Designing a minibinder for an AraC family ligand binding domain

Our target is an AraC family ligand binding domain-containing protein from Erwiniaceae.

Here is its sequence: MSLESAEWFSRNGIECSRVRARNSGFPKHLHDEYVISANLTGVEEIWLAGKTAYVKSGQVTLYNPGTIQASRFDTQAVEFISVHIPQALLNKSNFC

And here is the starting binder: SEEARRLVAELYRAATRVFREFVERERERLSPELRELLERFLRILERNGGRVFADPPENEDQAAIFESLQ

Co-folded model of the target and the binder:
């Protein structure tokens, strides 16, 4: 079981990380930010709003603030980049 | 539904725009390695054109829950 290092950069509320993981997972949780993630390698099993999906390399996941989410990483290593964006930045930047 | 899909696409475009502006603005503070990673991230976002796994409000119940958490 392993969750490998995340590269971390944060300014003005925007937070960027790189995650590598296997044989692990994130339990159910939520954020008060928008989260957008891009899968680089491997497959992430996600639970999102009562649904299970498998996110493959090159695919993107977008979480609204307050959405309960969970993830599982099987034996194949997964690598993804996540960016957290404060609600104020999107609401004020013409969400439409 | 069509409305939910439209809302996700709009959110996706807005988030991509906000993040691109952020990367440009913070360029001098990013290490070359991190800049390359974030630019790769942006390319993936732009290539997907809004085809994402998302939790759009697919019904009014989900939208109400989402808004109540604000």
């Amino acid at each position: 079981m392993s969750l490998e290092s995340a590269e971390w950069f944060s300014r003005n509320g925007i937070e960027c990380s790189r995650v590598r993981a296997r044989n692990s997972g994130f339990p159910k949780h939520l954020h008060d930010e928008y989260v957008i993630s891009a899968n680089l390698t491997g497959v992430e099993e996600i639970w999102l709003a009562g649904k299970t999906a498998y996110v493959k390399s090159g695919q993107v996941t977008l979480y609204n603030p307050g959405t309960i989410q969970a993830s599982r990483f099987d034996t194949q290593a997964v690598e993804f980049i996540s960016v957290h964006i404060p609600q104020a930045l999107l609401n004020k930047s013409n969400f439409c | 539904s069509e409305e939910a899909r439209r809302l996700v696409a709009e959110l996706y475009r807005a988030a991509t725009r906000v993040f691109r502006e952020f990367v440009e603005r913070e360029r001098e503070r990013l290490s070359p390695e991190l800049r390359e990673l974030l630019e790769r991230f942006l390319r993936i976002l732009e290539r997907n054109g809004g085809r994402v796994f998302a939790d759009p409000p697919e019904n009014e119940d989900q939208a109400a829950i989402f808004e109540s958490l604000q």

Every structure and binding effect we discuss is computed, not measured.

1. We begin with Tyr12Met/Glu26Val. The binder's Tyr12 rests on target Ile36 and Val60, while its Glu26 touches target Phe9, forms a salt bridge with Arg11 and hydrogen-bonds to Asn12. If we introduce both changes, we see looser predicted binding, so the start remains our working design. Met12 keeps only target Ile36, and Val26 has no lasting contact. The lost salt bridge may matter, but we cannot separate the two changes.

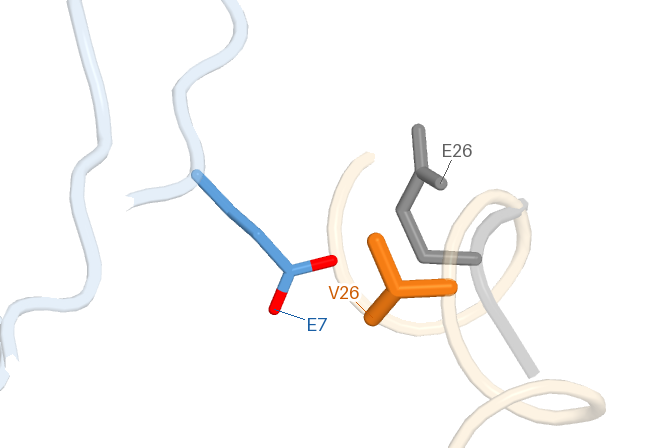
Glu26Val near target Glu7, with the old binder laid onto the new pose, the old side chain gray, the new one orange and target residues blue. The close-ups each come from a single predicted structure, whose polar contacts are dashed; only those that persist from model to model count as bonds in the text.

2. Next is Phe22Met/Glu33Asn/Asp55Glu. Phe22 lies against target Phe9, Arg11 and Ile14, Glu33 sits near the target's like-charged Glu7, and Asp55 hydrogen-bonds to target Asn64 and Thr67. Carrying these changes, the binder is predicted to bind far worse than the working design. No reliable complex emerges, so contacts cannot tell us why.

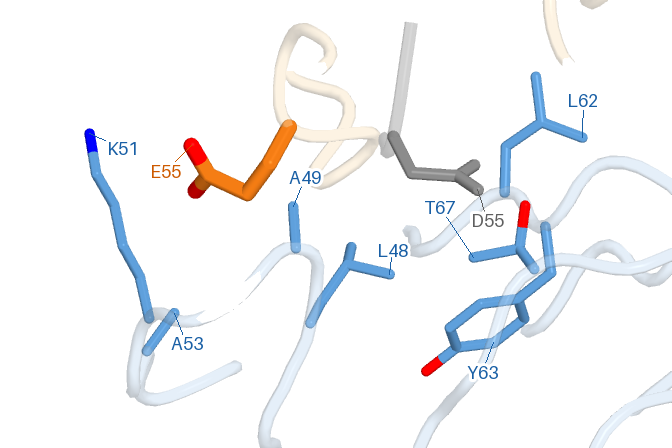
Asp55Glu, with target residues including Leu62, Tyr63 and Thr67.

3. Now consider Phe41Met, in the second helix, where the ring covers target Ile36, Ser37, Ala38, Ile81 and Val83. According to the prediction, this candidate binds better, and it becomes the working design. Methionine retains all those partners except Val83. Perhaps a flexible chain fits this hydrophobic strand surface more comfortably than a rigid ring.

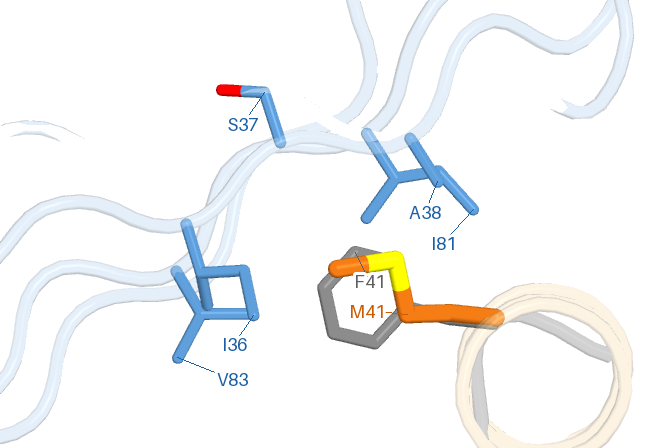
Phe41Met among target Ile36, Ser37, Ala38, Ile81 and Val83.

4. Phe53His alters a loop residue that touches target Ala53, Val55, Gln59 and Thr61 and pairs its backbone with Val60 and Leu62. Relative to the working design, it leaves the predicted association about the same and is not adopted here. Histidine keeps the backbone pairing, loses target Ala53 and hydrogen-bonds to Gln59, plausibly an even trade.

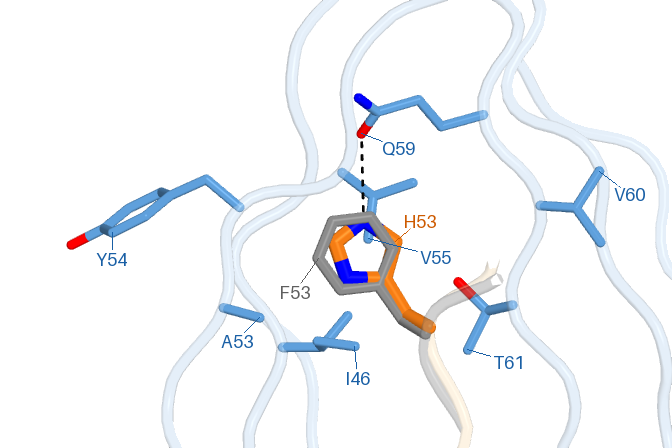
Phe53His beside target Ala53, Val55, Gln59 and Thr61.

5. Arg17Met replaces a first-helix residue that hydrogen-bonds to the side chain and backbone of target Ser93. If we introduce it, we see much looser predicted binding. Met17 finds no steady partner, and the binder shifts. Methionine's side chain cannot donate hydrogen bonds, so an anchor is probably lost.

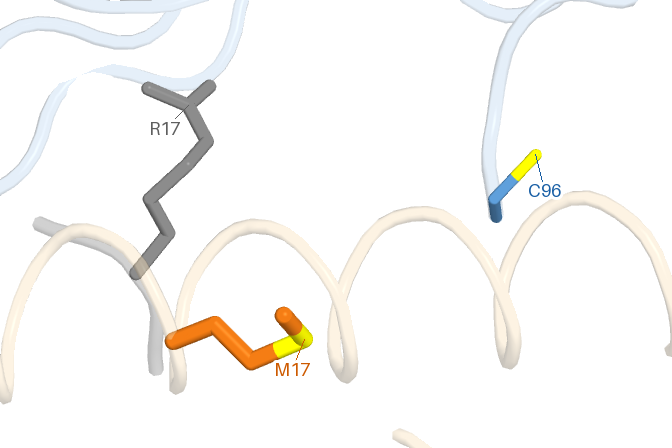
Arg17Met near target Cys96, with the old binder laid onto the new pose.

6. With Glu26Ile, we replace the glutamate that leans on target Phe9 and pairs with Arg11. Carrying isoleucine, the binder is expected to bind far worse than the working design, and it cannot be placed with confidence. Both branched hydrophobic replacements here accompany losses, suggesting that the target's arginine needs an opposite charge.

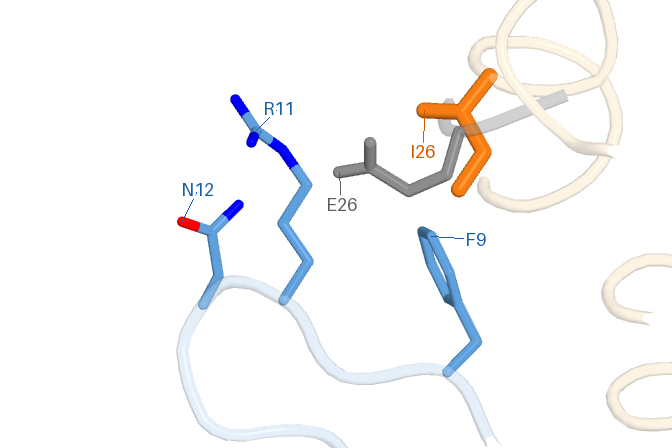
Glu26Ile laid onto the earlier pose, with target Phe9, Arg11 and Asn12.

7. Take Arg40Glu/Ile44Gln, in the second helix. Arg40 rests against target Leu40, and Ile44 against target Ala38. The prediction has this candidate binding far worse than the working design, with no dependable bound structure. Reversing a charge or making a hydrophobic contact polar could each be responsible.

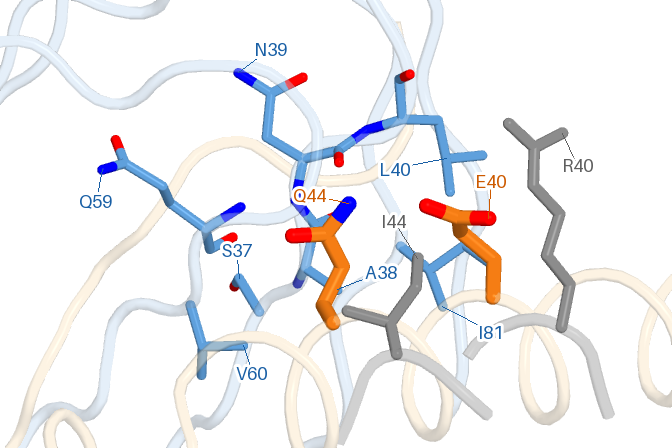
Arg40Glu/Ile44Gln laid onto the earlier pose, near target Ala38, Leu40 and Val60.

8. Leu37Phe puts a ring where the binder's leucine meets target Arg18. Relative to the working design, it greatly weakens the computed association. We get no trustworthy placement to inspect, but the larger, stiffer side chain may not fit there.

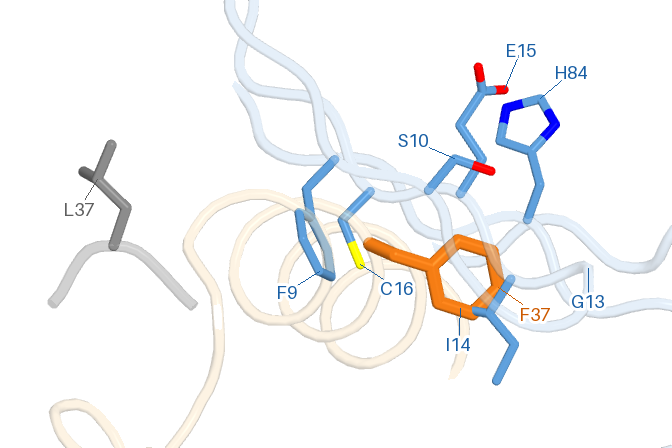
Leu37Phe laid onto the earlier pose, near target Phe9, Ile14 and Cys16.

9. Now we try Ala15Leu/Phe53His/Glu58Lys. Ala15 touches target Leu90, Phe53 lies along the target strand around Val60, and Glu58 has no steady partner. If we introduce all three, we see tighter predicted binding, and this becomes the working design. Leu15 reaches target Tyr34, Leu62 and Ile85 as well as Leu90. His53 again bonds to target Gln59, while Lys58 stays free. Since histidine alone made little difference, leucine filling hydrophobic space is a likely explanation, though it is never tested alone.

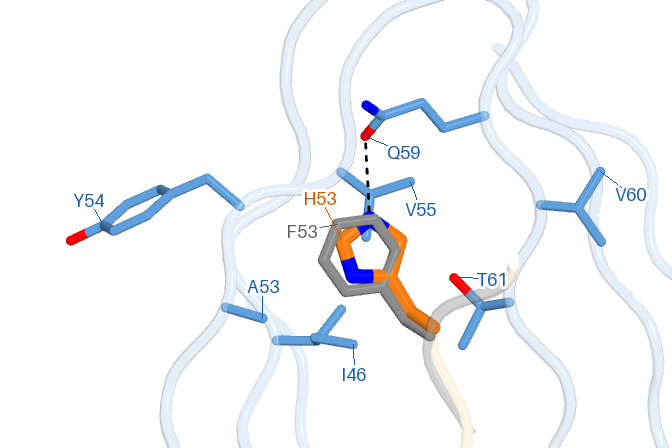
Phe53His with target Val55, Gln59, Val60 and Thr61.

10. In Phe22Leu/Pro57Gly/Gln62Glu, the outgoing ring contacts target Phe9, Arg11, Ile14 and Cys16. The binder's Pro57 grazes target Asn64, which its Gln62 also touches. Carrying these changes, the binder is predicted to bind far worse than the working design. It shifts, with Leu22 keeping only target Phe9 and Ile14 and Gly57 making no steady contact, although Glu62 hydrogen-bonds to target Asn64 and Thr67. Reduced packing or a floppier loop may outweigh those new bonds.

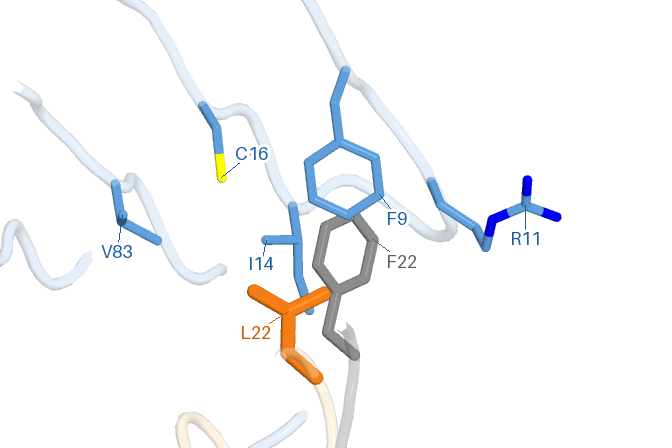
Phe22Leu among target Phe9, Arg11, Ile14, Cys16 and Val83.

11. Next comes Tyr12His/Asn59Pro. Tyr12 sits on target Ile36 and Val60, while Asn59, in the binder's third helix, has no regular contact. According to the prediction, this candidate binds better than the working design, so we carry both changes forward. His12 touches target Leu62, and Pro59 stays off the target. Elsewhere, binder Arg17 gains a hydrogen bond to the backbone of target Leu90, and binder Ala54 meets target Leu62. The smaller ring may ease the fit, or proline may steady the helix's start.

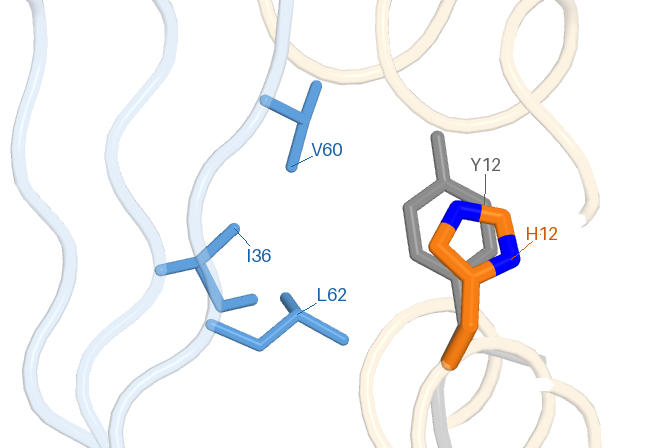
Tyr12His beside target Ile36, Val60 and Leu62.

12. Consider Met41Val/Val52Ala/Ile65Met. Met41 covers target Ile36, Ala38, Ile81 and Val83, Val52 touches target Val60 and Leu62, and Ile65 brushes target Tyr34 and Leu90. Relative to the working design, the combination weakens the predicted association. The binder moves: Val41 reaches only target Val60, Ala52 loses contact, and Met65 finds target Gln59. Shortening two hydrophobic side chains probably leaves the strands less well covered.

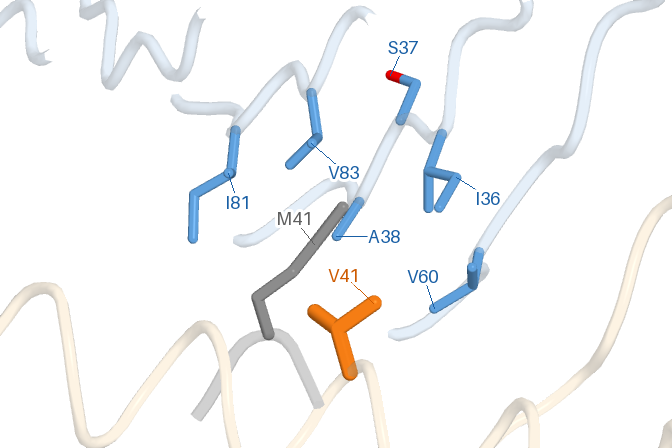
Met41Val with target Ile36, Ala38, Val60, Ile81 and Val83.

13. We turn to Ile44Phe/Pro57Ser/Asp61Asn. Ile44 meets target Ala38, Pro57 skims target Asn64, and Asp61 hydrogen-bonds to target Gln87. If we introduce these changes, we see much looser predicted binding. In the shifted complex, Phe44 lies on target Val60, and neither Ser57 nor Asn61 holds a partner. Added bulk, a looser loop or the missing bond could each contribute.

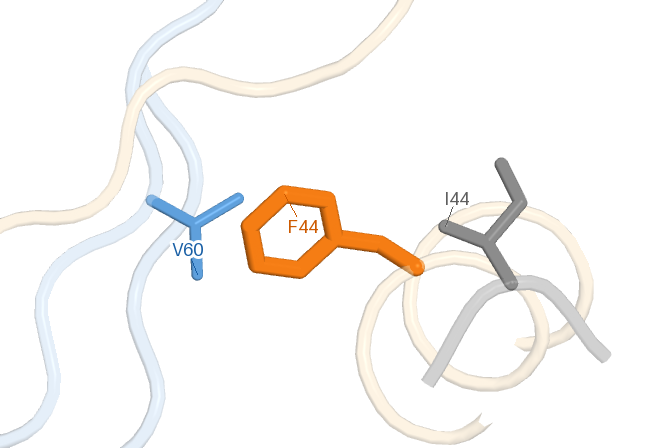
Ile44Phe near target Val60, with the old binder laid onto the new pose.

14. Ala54Met lengthens a loop side chain that sits against target Leu62. Carrying it, the binder is expected to bind far worse than the working design. Met54 makes no lasting contact, the binder moves, and its Arg17 loses the bond to target Leu90. There may be room here only for something small.

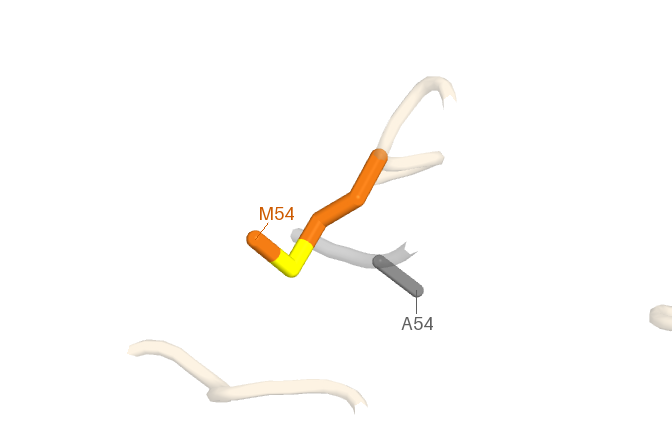
Ala54Met, with the old binder laid onto the new pose and no target residue close enough to draw.

15. Leu15Val/Arg17Met/Phe22Tyr falls within the first helix. Leu15 now touches target Tyr34 and Ile36, Arg17 bonds to target Leu90, and Phe22 contacts target Phe9, Arg11 and Ile14. According to the prediction, this candidate binds far worse than the working design, with no convincing complex. Arg17Met was very costly alone and may be explanation enough, so we cannot judge the other two.

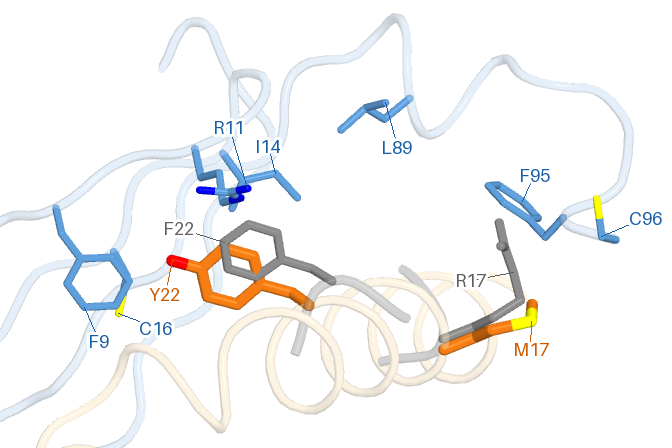
Phe22Tyr and Arg17Met, with target Phe9, Arg11, Ile14, Leu89 and Phe95.

16. Now take Asp55Glu/Gln62Ile. Asp55 hydrogen-bonds through its backbone to target Asn64, while Gln62 has no steady contact. Relative to the working design, the pair greatly weakens the modelled association. Neither new residue engages the target, and the binder shifts. Both candidates containing Asp55Glu fare badly, hinting that the loop prefers aspartate, but neither isolates it.

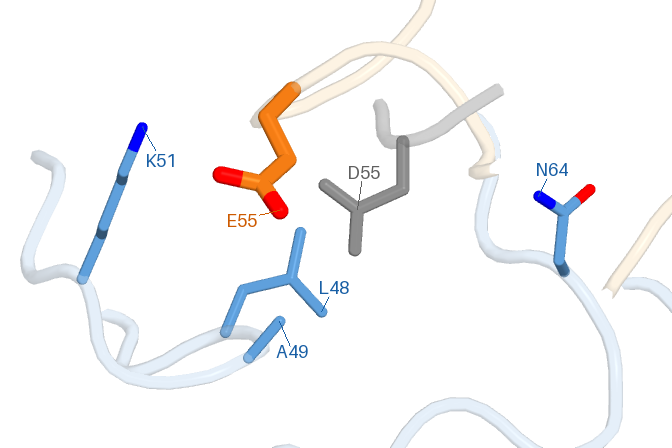
Asp55Glu with target Leu48, Ala49, Lys51 and Asn64.

Our best design is therefore candidate 11, carrying Tyr12His/Ala15Leu/Phe41Met/Phe53His/Glu58Lys/Asn59Pro. It is predicted to bind far better than the start, with a confidently modelled interface.

Here is its sequence: SEEARRLVAELHRALTRVFREFVERERERLSPELRELLERMLRILERNGGRVHADPPKPEDQAAIFESLQ

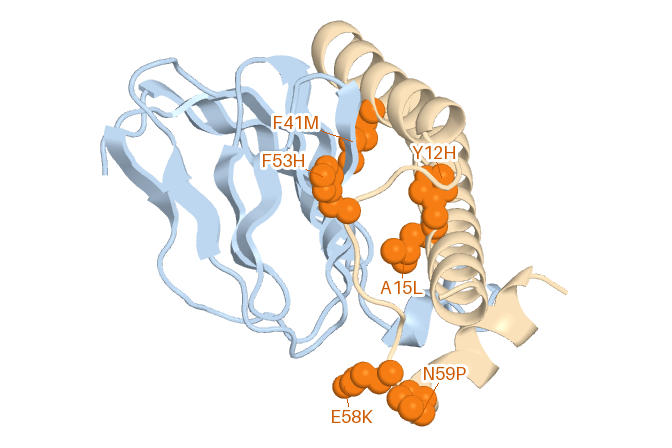
The final complex, with the target pale blue, the binder pale orange and side chains that differ from the start as orange spheres.

So what does this target want? The predictions favor well-sized hydrophobic side chains across its strands: binder Leu11 and Leu15 around target Tyr34, Phe22 against target Phe9 and Ile14, and flexible Met41 over target Ile36 and Ile81. They also favor polar anchors, with acidic Glu26 facing target Arg11 and Arg17 donating a hydrogen bond near the target's C-terminus. The binder's loop pairs its backbone with target Val60 and Leu62 through position 53, where phenylalanine and histidine both serve, flanked by Val52 and small Ala54. Binder His12 and Pro59 are favored as a pair.

The clearest things to avoid, by these predictions, are hydrophobic replacements at binder positions 17 and 26 and extra bulk at 37 and 54. Shortening 41 and 52, or altering 22, 44 or 55, also looks unfavorable, though that evidence comes only from combined changes.